# Side-chain swaps in a minibinder against a bacterial response regulator

The binder covers a surface of a bacterial response regulator formed by two helical stretches and the loops near them. Hydrophobic and aromatic side chains lie there alongside charged and polar ones. The binder, an 89-residue helical miniprotein, initially meets this surface with helices 3, 4 and 5 and the loop leading into helix 4.

Target sequence: MVVLVINEDFLLRKLVCTFFEMNGYKVVEARSYAEGYMRANAYKPQALVIDNILDSVSCLATCKKIQSLPNMETAEFVIFTNYENELLDTSSIKLKGTLTKPYILSKLREYFPPLNREYPPDTSYYIH

Starting binder sequence: MKINKEVREVLIKIIDKENLSEEERKESLEFIDELSKISSSEEIKRIIKKAAENPDDKSDIFFQLAIVALFAMEDKEEFEEVKKRLLKK

All structures and all gains or losses in binding described here come from computation, and none has been checked by experiment. In each round, a script makes one or two swaps in the binder, and the variant is compared with the reference, the best design up to that point.

## Round 1: E42N

E42, in binder helix 3, has no lasting contact with the target. With asparagine in its place, the modelled interaction is essentially unchanged. N42 does not engage the target either, which probably explains the indifference, and the starting design remains the reference.

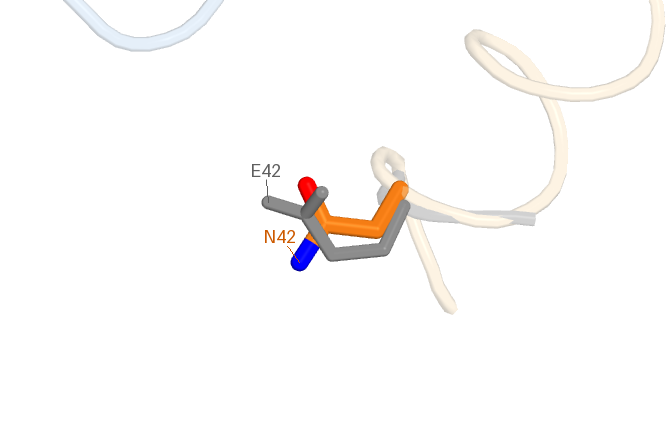
The E42N site, with no target residue near enough to draw; close-ups show the old side chain in gray, the new one in orange and target residues in blue. In every panel, a dashed line is a polar contact in that particular model; only those that persist from model to model count as bonds in the text.

## Round 2: F71I

F71, in binder helix 4, rests against target F10 and K14. The swap leaves the modelled interaction about as strong as before and is not kept. I71 retains K14 but loses F10, as does binder E81, suggesting that the aromatic ring is dispensable here.

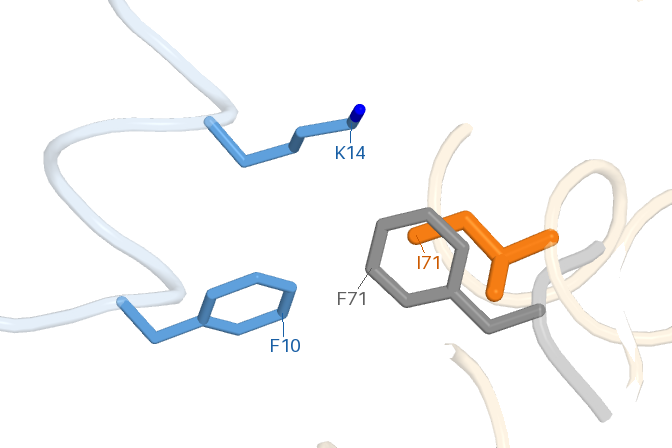
F71I beside target F10 and K14.

## Round 3: Q64I

Q64, in helix 4, touches target L11 and hydrogen-bonds to its backbone. Isoleucine makes the modelled interaction stronger, and this variant becomes the reference.

I64 gives up the hydrogen bond but contacts both target leucines L11 and L15. Elsewhere, binder I14 reaches target L11 while binder V82 loses it, and binder D57 gains a hydrogen bond to target S106. A branched hydrocarbon probably suits these leucines better than a polar amide does.

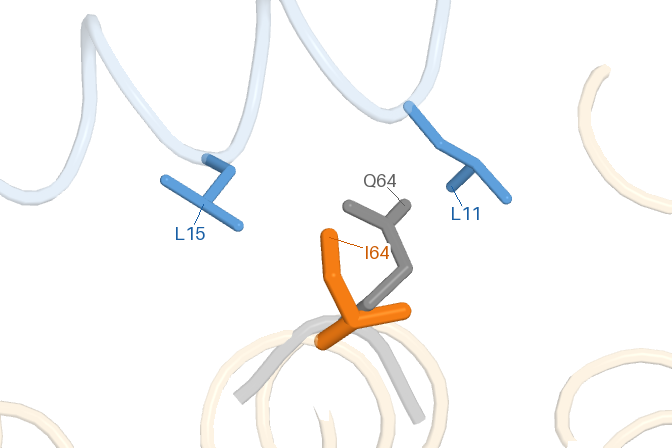
Q64I with target L11 and L15.

## Round 4: E53D and F63Y

E53, in helix 3, hydrogen-bonds through its backbone to target R109. F63, in helix 4, lies among target L15, T18, F19 and L105. Together the swaps make the modelled interaction much weaker, and both are dropped.

D53 forms a salt bridge with R109 instead, while Y63 loses T18 and hydrogen-bonds to the F19 backbone. Binder A52 loses target M22 and N23, and binder D57 loses target S106. The hydroxyl may fit this greasy site poorly, but the round cannot separate the two swaps.

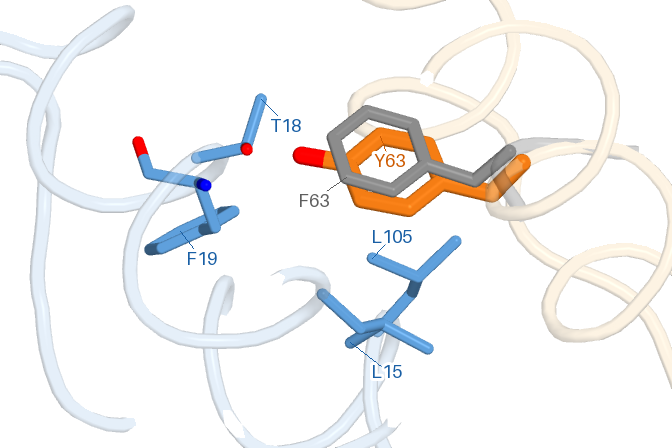
F63Y among target L15, T18, F19 and L105.

## Round 5: K49M

In the reference, K49 of helix 3 lies against target M22 and hydrogen-bonds to its backbone. The modelled interaction weakens with methionine, so lysine stays. M49 still touches M22 but has no amino group to donate the bond, a plausible cause of the decline. Binder A52 also loses target F19 and N23, and the bond from binder D57 to target S106 disappears.

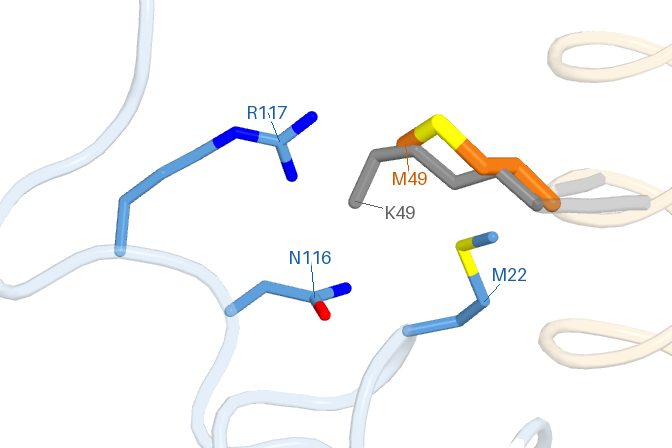
K49M near target M22, N116 and R117.

## Round 6: D57E and K76E

D57, in the loop before helix 4, touches target Y103 and hydrogen-bonds to S106; K76, in helix 5, makes no regular target contact. The pair gives a weaker modelled interaction and is discarded. Neither glutamate engages the target. The longer side chain may fit poorly at position 57, although the charge reversal at 76 could also contribute.

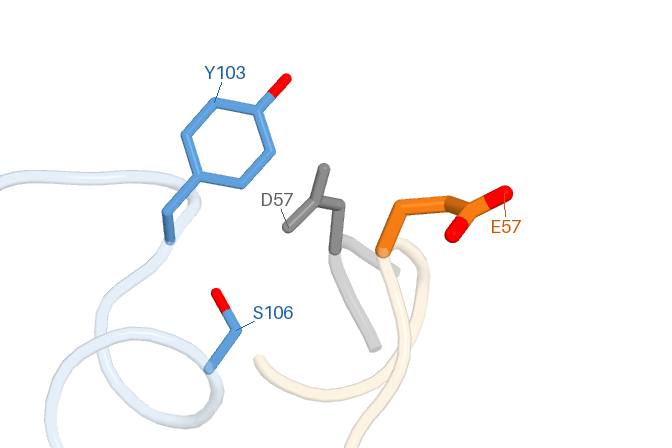
D57E beside target Y103 and S106.

## Round 7: I67V and E81N

I67, in helix 4, contacts target T18, and E81, in helix 5, contacts target F10. The modelled interaction becomes far weaker, leaving the reference in place. Both shorter side chains keep their partners, yet binder K49 and A52 no longer rest against target M22, and binder D57 loses target S106. The local contacts do not explain so large a drop or show which swap causes it.

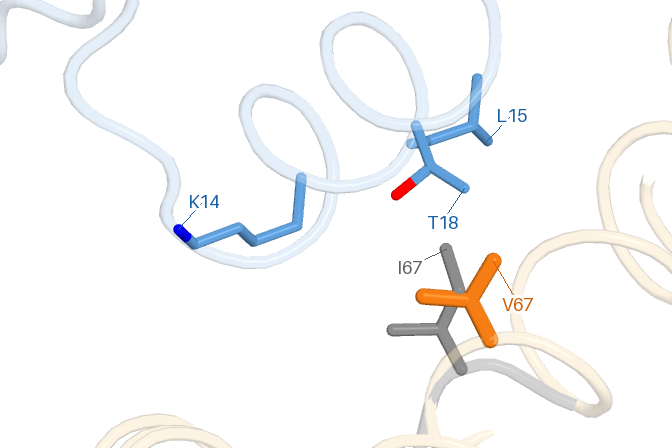
I67V with target K14, L15 and T18.

## Round 8: K49R and I67P

Here the swaps replace K49, which touches and hydrogen-bonds to target M22, and I67, which touches target T18. The modelled interaction is much weaker, and neither is retained. No reliable placement of the binder emerges, so new contacts cannot be described. Proline lacks the backbone NH that a helix needs and may disrupt helix 4, but arginine cannot be cleared.

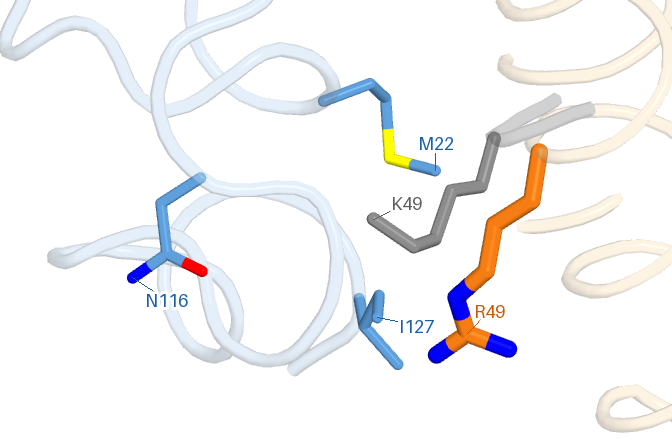
K49R near target M22, N116 and I127.

## Round 9: A52N and V68F

A52, in helix 3, sits against target F19 and M22, its backbone hydrogen-bonded to N23. V68, in helix 4, only grazes target L11. A large weakening of the modelled interaction follows, and the reference stands.

N52 contacts M22 and hydrogen-bonds to N23 but loses F19, while F68 reaches target L11 and K14. The binder settles differently: its F63 gains M22, its K49 loses M22, and its I14 loses L11. Added bulk at either position could be displacing it.

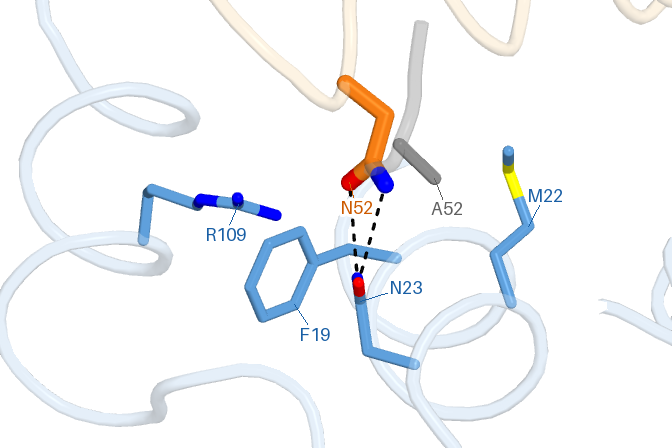
A52N with target F19, M22, N23 and R109.

## Round 10: E42N and D57P

E42 has no persistent partner on the target, whereas D57 touches target Y103 and hydrogen-bonds to S106. The modelled interaction gets stronger, and both swaps join Q64I in the new reference.

N42 remains out of contact, and P57 keeps Y103 without the S106 bond. Binder K58 now meets target P102 and Y103, and binder D60 meets target L15. Since E42N alone was neutral in an earlier background, proline is the likelier cause, perhaps by holding the loop in a shape that fits the target.

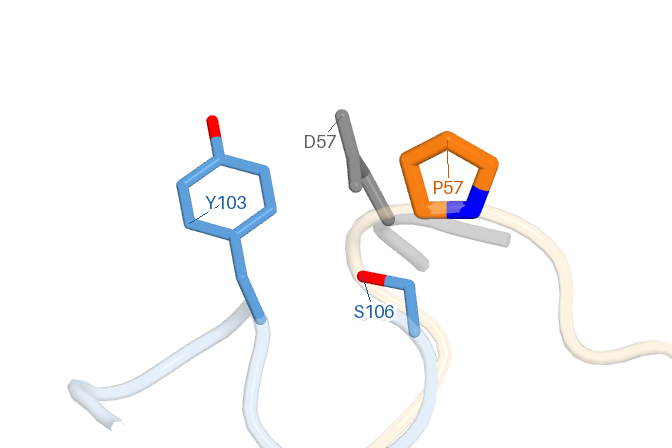
D57P beside target Y103 and S106.

## Round 11: K45R

K45, in helix 3, forms no consistent contact with the target. Arginine makes no appreciable difference to the modelled interaction and is not adopted. R45 finds no partner either, as is reasonable for a like-charged exchange outside the contact surface.

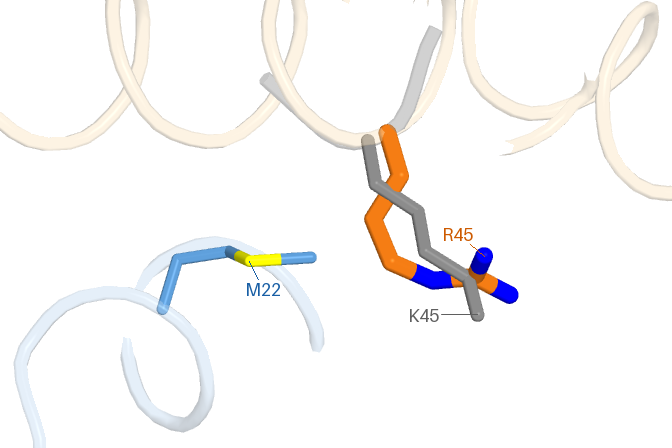
K45R near target M22.

## Round 12: K49M

K49 still touches target M22 and hydrogen-bonds to its backbone in the current reference. Methionine again yields a weaker modelled interaction and is set aside. M49 keeps M22 and adds target P121, but this apparently does not repay the missing hydrogen bond, a loss shared with round 5.

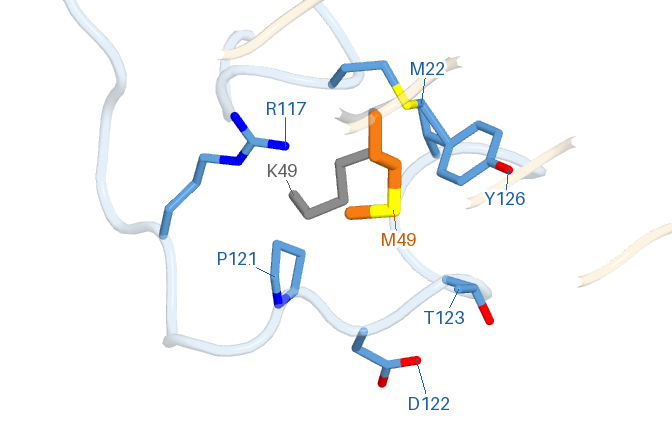
K49M with target M22, R117, P121, D122, T123 and Y126.

## Round 13: I64S

I64 lies against target L11 and L15. Serine weakens the modelled interaction greatly, so isoleucine is retained. S64 only brushes L15, binder I14 loses L11, and binder D60 loses L15. With round 3, this suggests that the two leucines need a sizeable nonpolar partner.

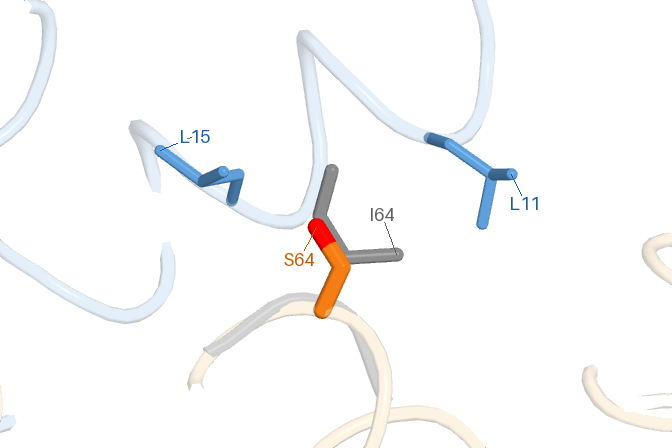
I64S with target L11 and L15.

## Round 14: D60F

D60, in helix 4, touches target L15, P102 and I104 and hydrogen-bonds to the backbone of Y103, I104 and L105. With phenylalanine the modelled interaction is weaker, and the swap is rejected. F60 keeps the packing and adds target K101, but forms none of the hydrogen bonds. A carboxylate can accept bonds from backbone NH groups, which a ring probably covers without satisfying.

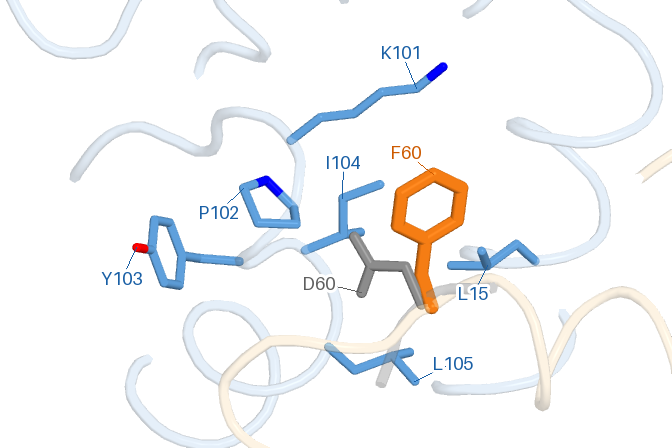
D60F among target L15, K101, P102, Y103, I104 and L105.

## Round 15: A52H

A52 rests on target F19 and M22, with a backbone hydrogen bond to N23. Histidine leaves the modelled interaction far weaker, and alanine stays.

H52 touches all three and hydrogen-bonds to N23, but the binder moves. Its K49 and E53 lose their hydrogen bonds to target M22 and R109, its F63 gains M22, and its P57 replaces K58 against target P102. The displacement, echoing round 9, suggests room for only a small side chain.

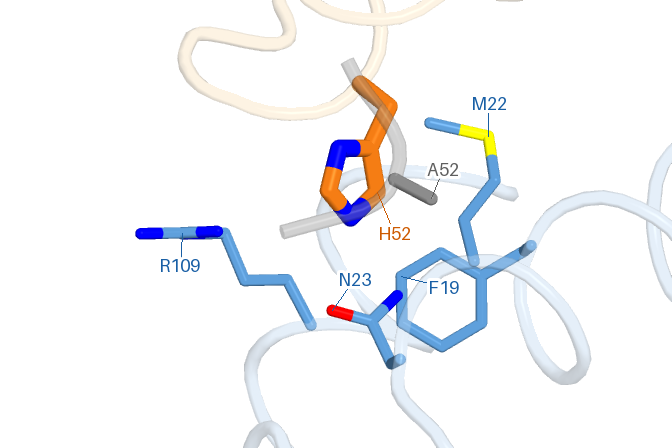
A52H with target F19, M22, N23 and R109.

## Round 16: E78I

E78, in helix 5, contacts target F10 and forms a salt bridge with target K14. The modelled interaction weakens sharply with isoleucine, which is not carried forward. I78 still touches F10, so the missing charge pair is the likely reason.

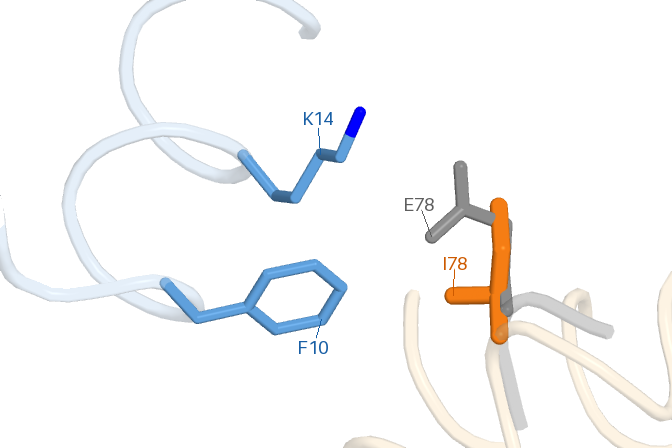
E78I beside target F10 and K14.

## Round 17: K58F and V82Y

In the reference, loop residue K58 lies against target P102 and Y103, and V82 of helix 5 against target F10 and L11. These swaps produce a much weaker modelled interaction, and both are abandoned. The binder's position becomes too uncertain to assign contacts. Either ring might crowd its site, but neither is tested alone.

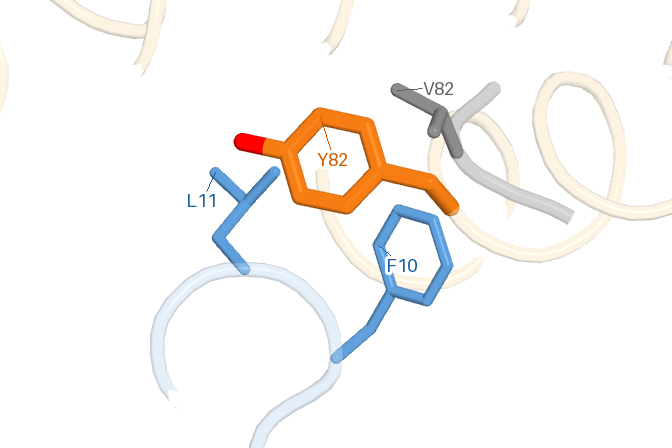
V82Y with target F10 and L11.

## Round 18: F63K

F63 is surrounded by target L15, T18, F19 and L105. Lysine makes the modelled interaction far weaker, and the reference is unchanged. The prediction offers no dependable arrangement of the complex, plausibly because a flexible, charged chain is costly to bury in this largely nonpolar site.

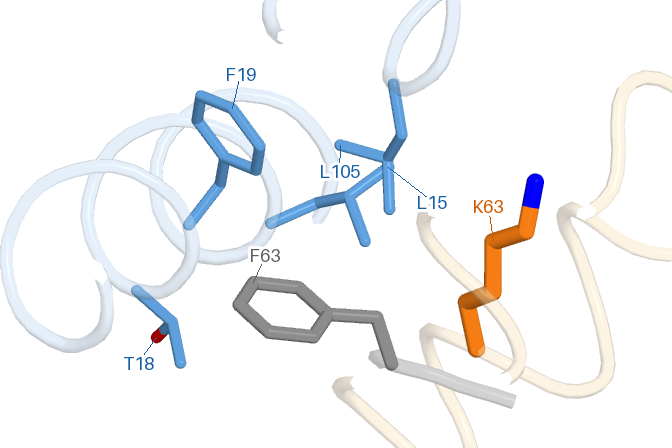
F63K among target L15, T18, F19 and L105.

## Round 19: F63Y

The same phenylalanine, in contact with target L15, T18, F19 and L105, now becomes tyrosine with no accompanying swap. The modelled interaction is much weaker, and F63 is kept.

Y63 hydrogen-bonds to the F19 backbone but no longer rests against that residue. Binder A52 loses target F19 and N23, and binder K58 loses target P102. Accommodating the hydroxyl seems to disturb the surrounding fit, and this swap could account for round 4 as well.

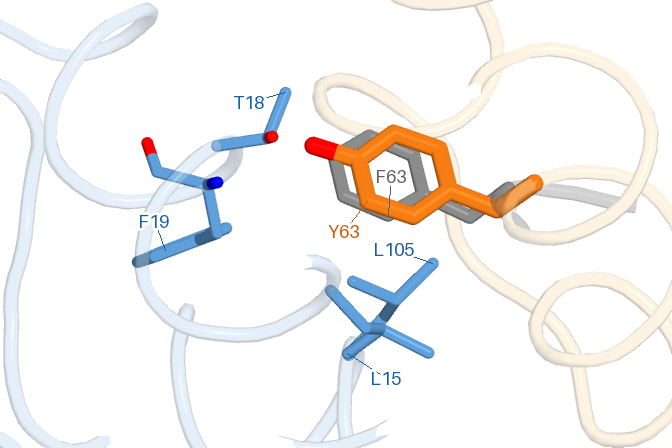
F63Y with target L15, T18, F19 and L105.

## The final design

The best design overall is the round 10 variant, carrying E42N, D57P and Q64I. Its modelled interaction is much stronger than that of the starting design, and its interface is predicted with confidence.

Final binder sequence: MKINKEVREVLIKIIDKENLSEEERKESLEFIDELSKISSSNEIKRIIKKAAENPDPKSDIFFILAIVALFAMEDKEEFEEVKKRLLKK

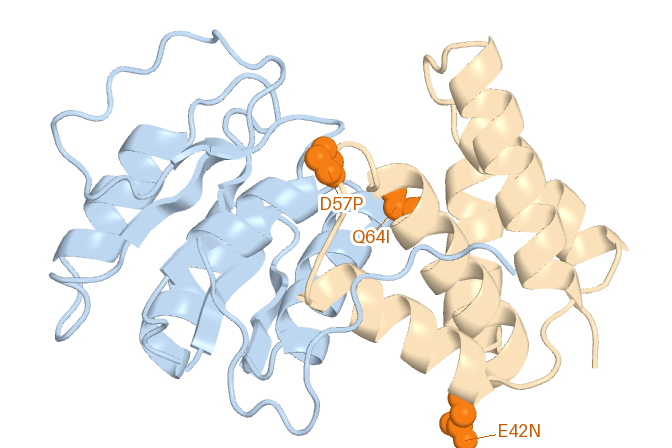
The final complex, with the target in pale blue, the binder in pale orange and side chains that differ from the start as orange spheres.

## What the target wants from a binder

The predictions favor a nonpolar center on binder helix 4: phenylalanine at 63 against target L15, T18, F19 and L105, and isoleucine at 64 against target L11 and L15. Beside this center, they favor a small alanine at binder position 52, against target F19 and M22. Proline at binder position 57, against target Y103, also appears beneficial, though it is tested only with E42N.

Around these contacts, the predictions favor specific polar partners: binder D60 for the target backbone from Y103 to L105, binder K49 for the backbone of target M22, and binder E78 for target K14. Binder positions 42, 45 and 71 tolerate the swaps tried, while 53, 58, 67, 68, 76, 81 and 82 change only in pairs, leaving their individual needs unresolved.

The modelled results argue against a hydroxyl or charge at 63, a polar residue at 64, bulk at 52, and hydrophobic replacements at 49, 60 or 78. Proline within helix 4 also looks risky. Throughout, a new contact is not enough to strengthen predicted binding when it comes at the expense of the surrounding fit.